# A nanobody against a Haladaptatus ArsR/SmtB transcription factor

A histidine, flanked on its helix by an arginine and a valine, marks the site considered here. Its ring offers a partner both hydrogen bonds and a flat face for packing. The target is an ArsR/SmtB family transcription factor from Haladaptatus, possibly a single domain of it, and the binder is a nanobody. Every structure and every verdict on binding here is computed, not measured.

Target sequence: MVQSESRRLDAVFSALSDRKRRRIIDHLSKETDGTATVSELAALSDDPTHSQVHLRHVHLPRLNETKLVEYDARSETVRYRGNQSLEKVISCCLDSDPAL

Starting nanobody: QVQLVESGGGLAKPGGSLRLSCVATGTTVRYAFLGWYRQAPGKDRELVAEILDDGTTRYADSVKGRFTISRDDAKNAVYLQMSDLKSEDTAVYYCNILVKIGDYYPDDYELYWGQGTRVTVSS

Numbering runs sequentially along each chain, following no antibody scheme. All replacements are in the binder, and each mutant is compared with the working design, the best so far.

## 1. E50N

The predicted effect of E50N on binding is positive. In CDR2, E50 lies against target H57 and hydrogen-bonds to it; the shorter, neutral asparagine keeps only the packing. Binder Y37 gains a hydrogen bond to that histidine and binder L52 settles against it, although binder R45 and R58 lose some contacts. A smaller side chain may let its neighbours close in. This mutant becomes the working design.

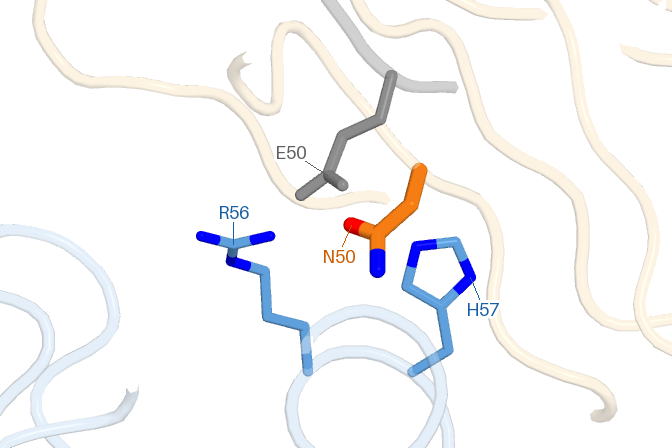
E50N beside target R56 and H57, with the old side chain gray, the new one orange and target residues blue. Throughout, dashed lines are the polar contacts of just the one model drawn; the text goes by what most predictions agree on, which may be fewer bonds.

## 2. Y109W

Against the working design, Y109W is predicted to leave a far poorer binder. The CDR3 tyrosine rests on target V58, but with tryptophan no reliable pose emerges. The larger ring should also suit a valine, so the contacts leave the drop unexplained. Y109 stays.

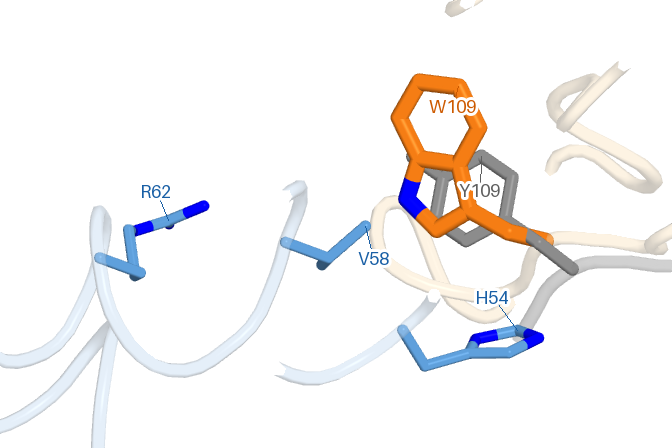
Y109W with target H54, V58 and R62.

## 3. N50D/R58H

For N50D/R58H, modelling gives improved binding. Binder D50 adds a hydrogen bond to its packing against target H57. Also in CDR2, R58 only grazes target P61 and Y71, whereas the compact histidine meets target A73. The pose shifts: framework Y37 and R45 engage target Q52, while Y37 gives up its bond to target H57. Either replacement could be responsible, and both are carried forward.

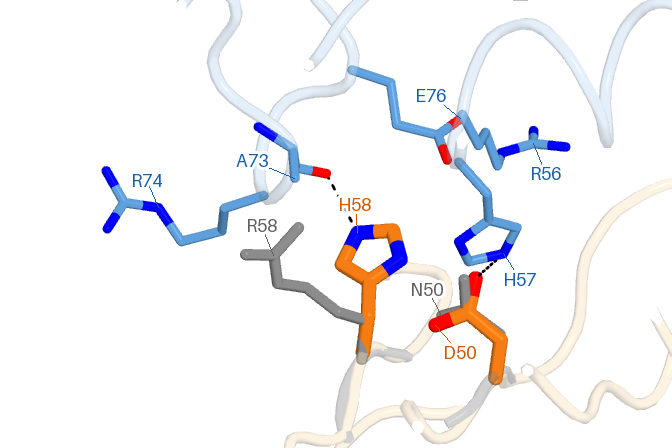
N50D/R58H with target R56, H57, A73, R74 and E76, the old binder superposed on the new pose.

## 4. T57L/K100L/Y109W

With T57L/K100L/Y109W in place, the binder is expected to roughly match the working design. Binder positions 57 (CDR2) and 100 (CDR3) make no lasting contact before or after, and W109 covers target V58 as tyrosine does. Binder D50 gains a salt bridge to target R56 as Y37 loses its hydrogen bond there, perhaps an even trade. Tryptophan is tolerated in this setting, but nothing is kept.

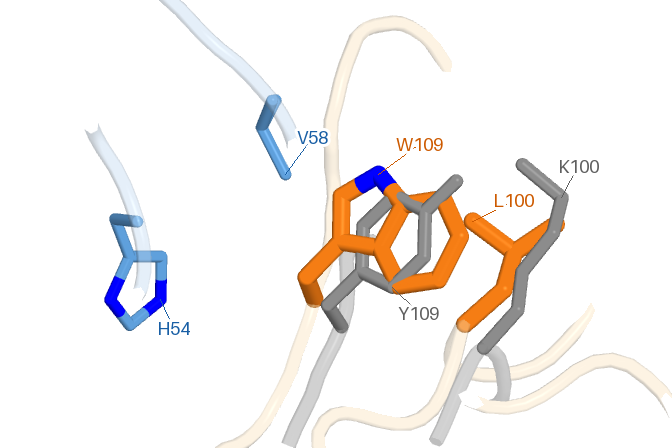
Y109W and K100L with target H54 and V58.

## 5. D50K/L52N/L111K

With D50K/L52N/L111K, predicted binding falls sharply, and no dependable pose remains. In the working design, D50 bonds to target H57, L52 brushes it, and CDR3's L111 nestles against target H50, V53 and H54. Lysine would bring charge into that packing patch and, at binder position 50, a positive group near target R56. Both are plausible causes, neither is isolated, and the mutant is discarded.

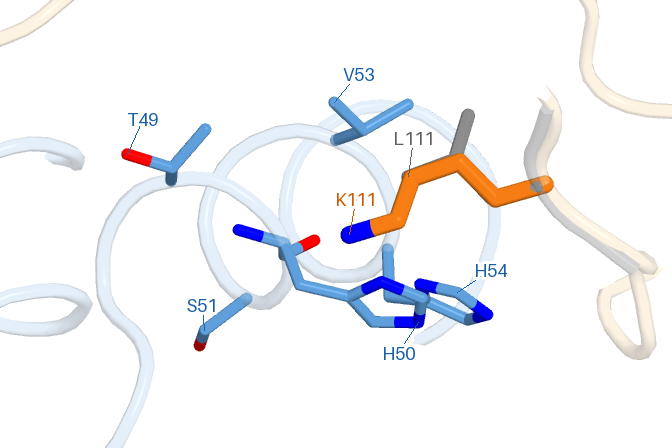
L111K with target T49, H50, S51, V53 and H54, the mutant superposed on the earlier design's pose.

## 6. F33I/D50P

F33I/D50P makes the nanobody bind much worse in the prediction, leaving its placement uncertain. Both CDR1's F33 and CDR2's D50 normally touch target H57. Isoleucine lacks the aromatic face, and proline removes the hydrogen-bonding side chain and may distort the backbone. The histidine probably loses both partners. Neither replacement is kept.

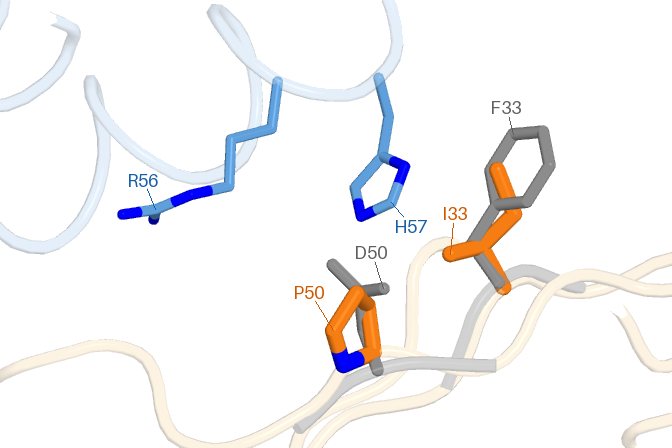
D50P and F33I with target R56 and H57, the mutant superposed on the earlier design's pose.

## 7. D50N/D53N/T57L

The computed effect of D50N/D53N/T57L, all in CDR2, is favorable. Binder N50 retains the hydrogen bond to target H57, though not the packing. Binder position 53, previously without a stable contact, now bonds to both the side chain and backbone of that histidine, plausibly because an amide can donate as well as accept. Binder L57 stays unengaged.

Nearby, binder L52 packs against target A73 and R74, and binder T56 hydrogen-bonds to R74, while L98 leaves the histidine. N53 is an appealing explanation but is not tested alone. All three replacements enter the working design.

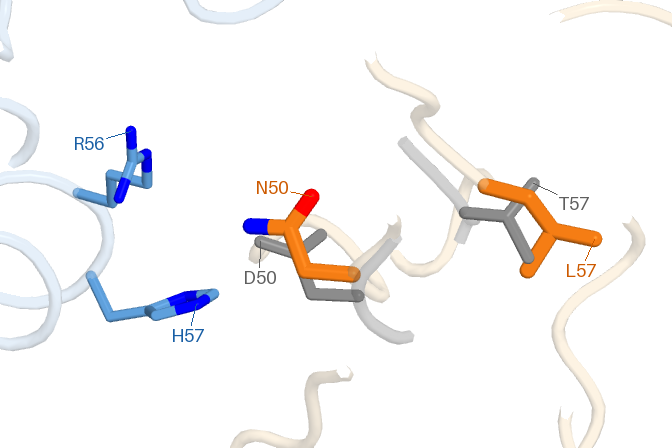
D50N and T57L with target R56 and H57.

## 8. G102N/Y104D/Y109W

G102N/Y104D/Y109W is predicted to leave binding essentially unchanged. CDR3 positions 102 and 104 have no persistent target contact in either form, which probably explains their tolerance. W109 keeps the packing on target V58, while binder D107 loses its own. The working design stands.

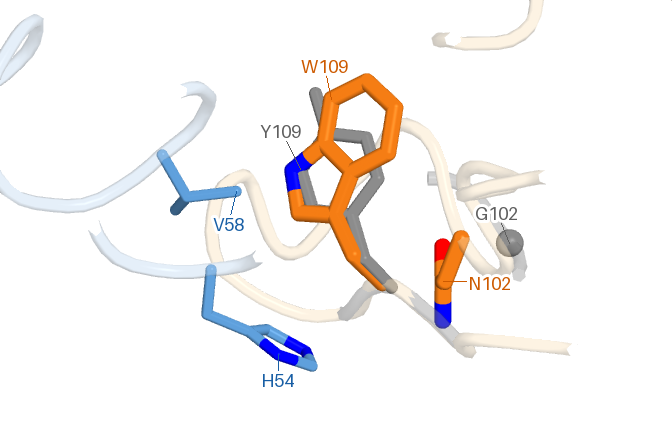
Y109W and G102N with target H54 and V58.

## 9. Y104D/Y109W

For Y104D/Y109W, modelling returns much the same binding. Binder D104 again finds no partner. W109 lies against target V58 and adds a backbone hydrogen bond with target H54, while binder D107 again slips off the valine. The extra bond brings no evident net gain, and the pair is set aside.

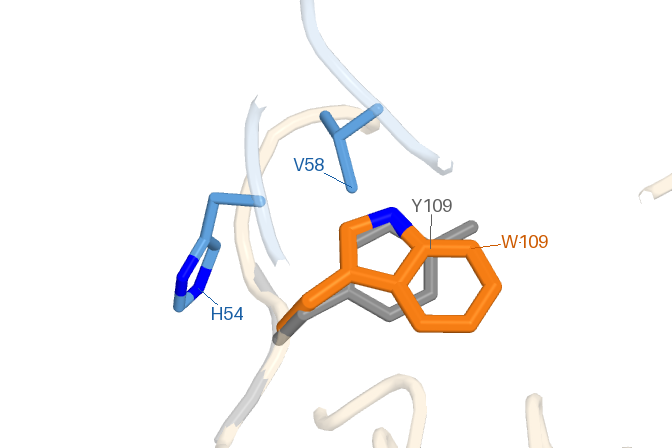
Y109W with target H54 and V58.

## 10. F33T/N53L/Y109F

With F33T/N53L/Y109F in place, the binder is expected to fall far short of the working design. Binder T33 still touches target H57, and F109 still covers target V58. Leucine at binder position 53, however, cannot make the asparagine's hydrogen bonds and disengages. Binder L52 and T56 also release the target's A73–R74 loop. The lost bonds and the missing ring at position 33 may both contribute. The mutant is dropped.

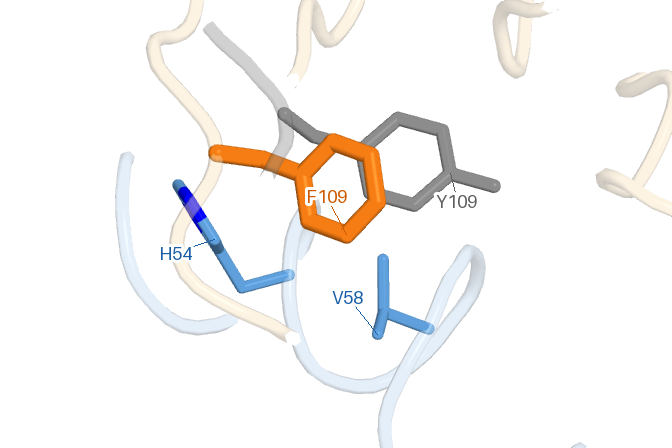
Y109F with target H54 and V58.

## 11. F33M

With F33M, predicted binding goes down steeply. Methionine keeps the contact with target H57 and even reaches target V58. Yet the surroundings rearrange: binder Y37, N50 and L52 gain contacts with the histidine, while contacts with target Q52 and A73 are lost. This lone replacement suggests that a rigid, flat ring seats the binder in a way a flexible chain cannot. F33 stays.

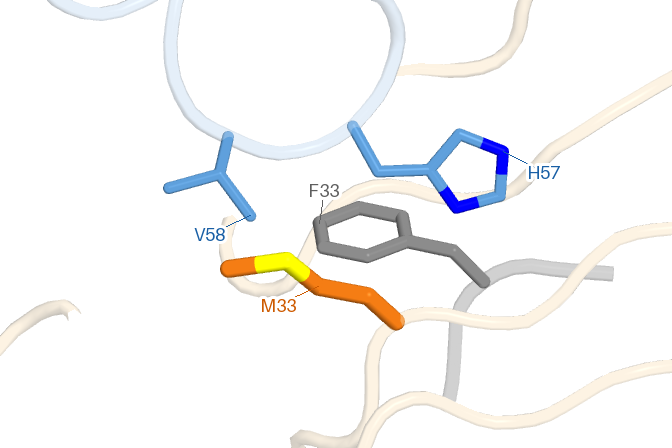
F33M with target H57 and V58.

## 12. Y109W

In the prediction, Y109W makes the nanobody bind about as well as before. Either ring packs against target V58, although with tryptophan binder L52 and T56 lose target R74 and D107 loses the valine. The steep drop in mutant 2 thus seems specific to that earlier design or its prediction. Tyrosine is retained.

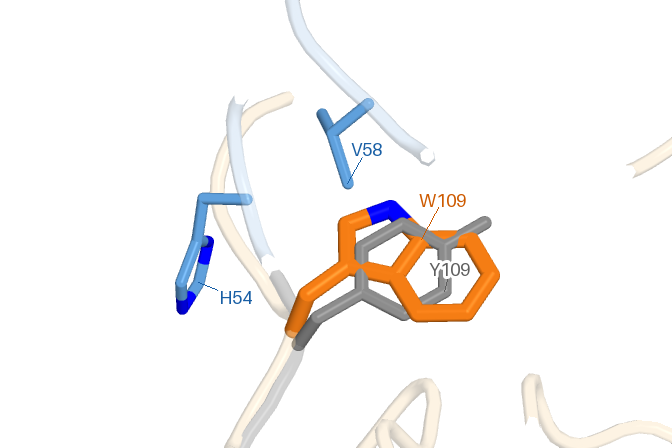
Y109W with target H54 and V58.

## 13. I51T/L52G/L98F

The modelled effect of I51T/L52G/L98F is strongly negative. In CDR2, I51T gives up a glancing contact with target H57, and L52G removes the side chain packed against target A73 and R74. In CDR3, F98 extends the leucine's contacts with target V53 and H54 to H57 and V58. Meanwhile, binder N50 and N53 lose their hydrogen bonds to the histidine. Broader packing apparently fails to compensate, and none of the three is adopted.

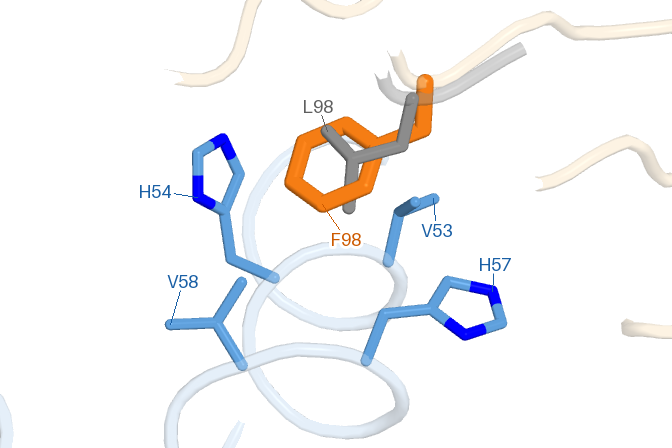
L98F with target V53, H54, H57 and V58.

## 14. N53H/T56D/L98F

N53H/T56D/L98F is predicted to give a much weaker binder. Binder position 53 loses its bonds to target H57, and binder position 56 its bond to target R74, despite aspartate's complementary charge. F98 again spreads onto target H57 and V58, and binder N50 again loses its hydrogen bond. The ring may crowd CDR2 away, but both L98F mutants also alter CDR2 directly. The working design is unchanged.

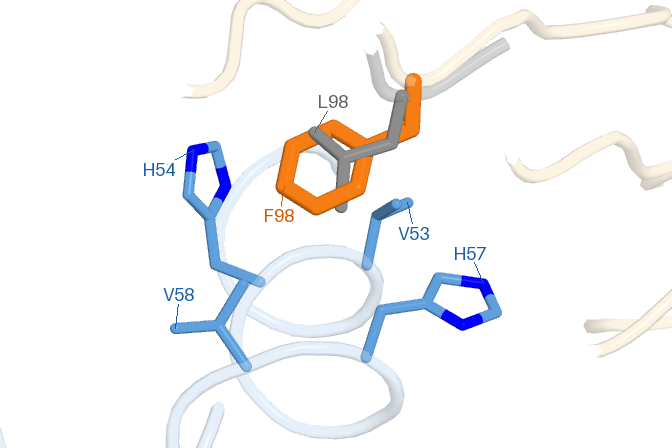
L98F with target V53, H54, H57 and V58.

## 15. F33V/L111Y

For F33V/L111Y, modelling gives severely impaired binding, with no trustworthy pose. Valine removes the ring facing target H57, and tyrosine may be too bulky where leucine fits against target H50, V53 and H54. Since F33M alone is damaging, the tyrosine's share is uncertain. Both are rejected.

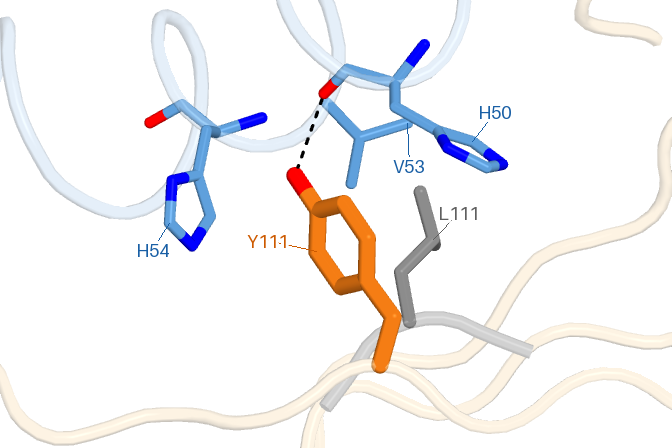
L111Y with target H50, V53 and H54.

## 16. Y105D

With Y105D in place, the binder is expected to perform much like the working design. Neither tyrosine nor aspartate holds a contact from this CDR3 position, so the new charge probably faces solvent. The replacement is not kept.

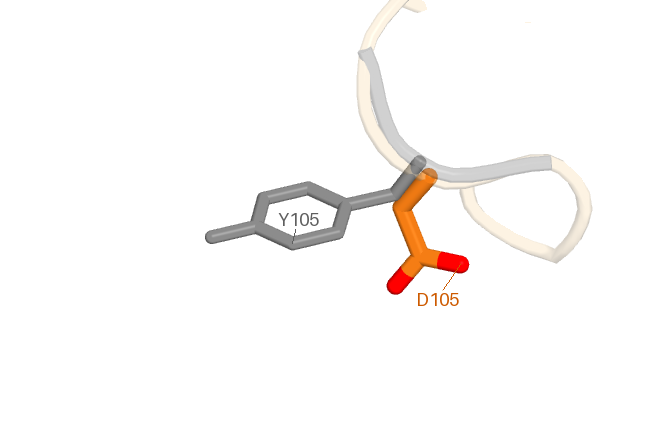
Y105D, with no target residue close enough to be drawn.

## What the target asks of a binder

The best design is mutant 7, which differs from the start by E50N/D53N/T57L/R58H. It is predicted to bind far better, with a confidently modelled interface.

Final nanobody: QVQLVESGGGLAKPGGSLRLSCVATGTTVRYAFLGWYRQAPGKDRELVANILNDGTLHYADSVKGRFTISRDDAKNAVYLQMSDLKSEDTAVYYCNILVKIGDYYPDDYELYWGQGTRVTVSS

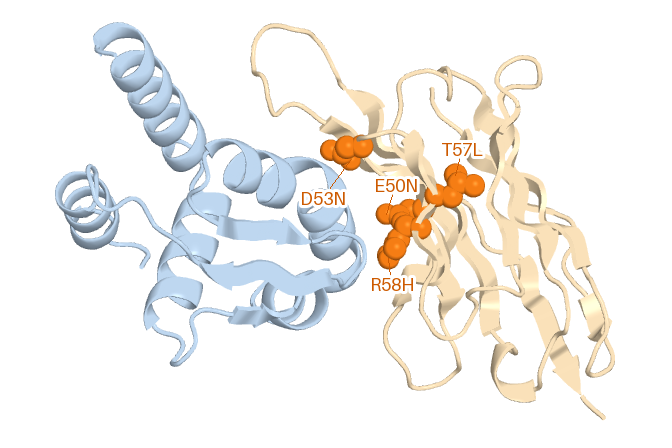
The whole final complex, target pale blue and binder pale orange, with side chains that differ from the start as orange spheres.

The predictions favor surrounding target H57 with an aromatic ring at binder position 33 and short hydrogen-bonding side chains at 50 and 53, both asparagines in the best design. Along the same helix, they favor leucines at binder positions 98 and 111 against target V53 and H54, and an aromatic residue at 109 over target V58, where tryptophan offers no advantage.

Binder L52, T56 and H58 hold the target's A73–R74 loop through packing and hydrogen bonds. Framework Y37, R45, L47 and W113 cover the target helix from T49 to R56, and binder D107 forms salt bridges with target R21 and R62; these five positions go untested.

The predictions most clearly discourage replacing F33 with methionine, and every other mutant lacking that ring also fares badly. On the evidence of combined replacements only, they also argue against lysine or proline at binder position 50, losing N53 or L52, enlarging L98, and adding charge or bulk at 111. Binder positions 100, 102, 104 and 105 tolerate the replacements tried but yield no predicted gain.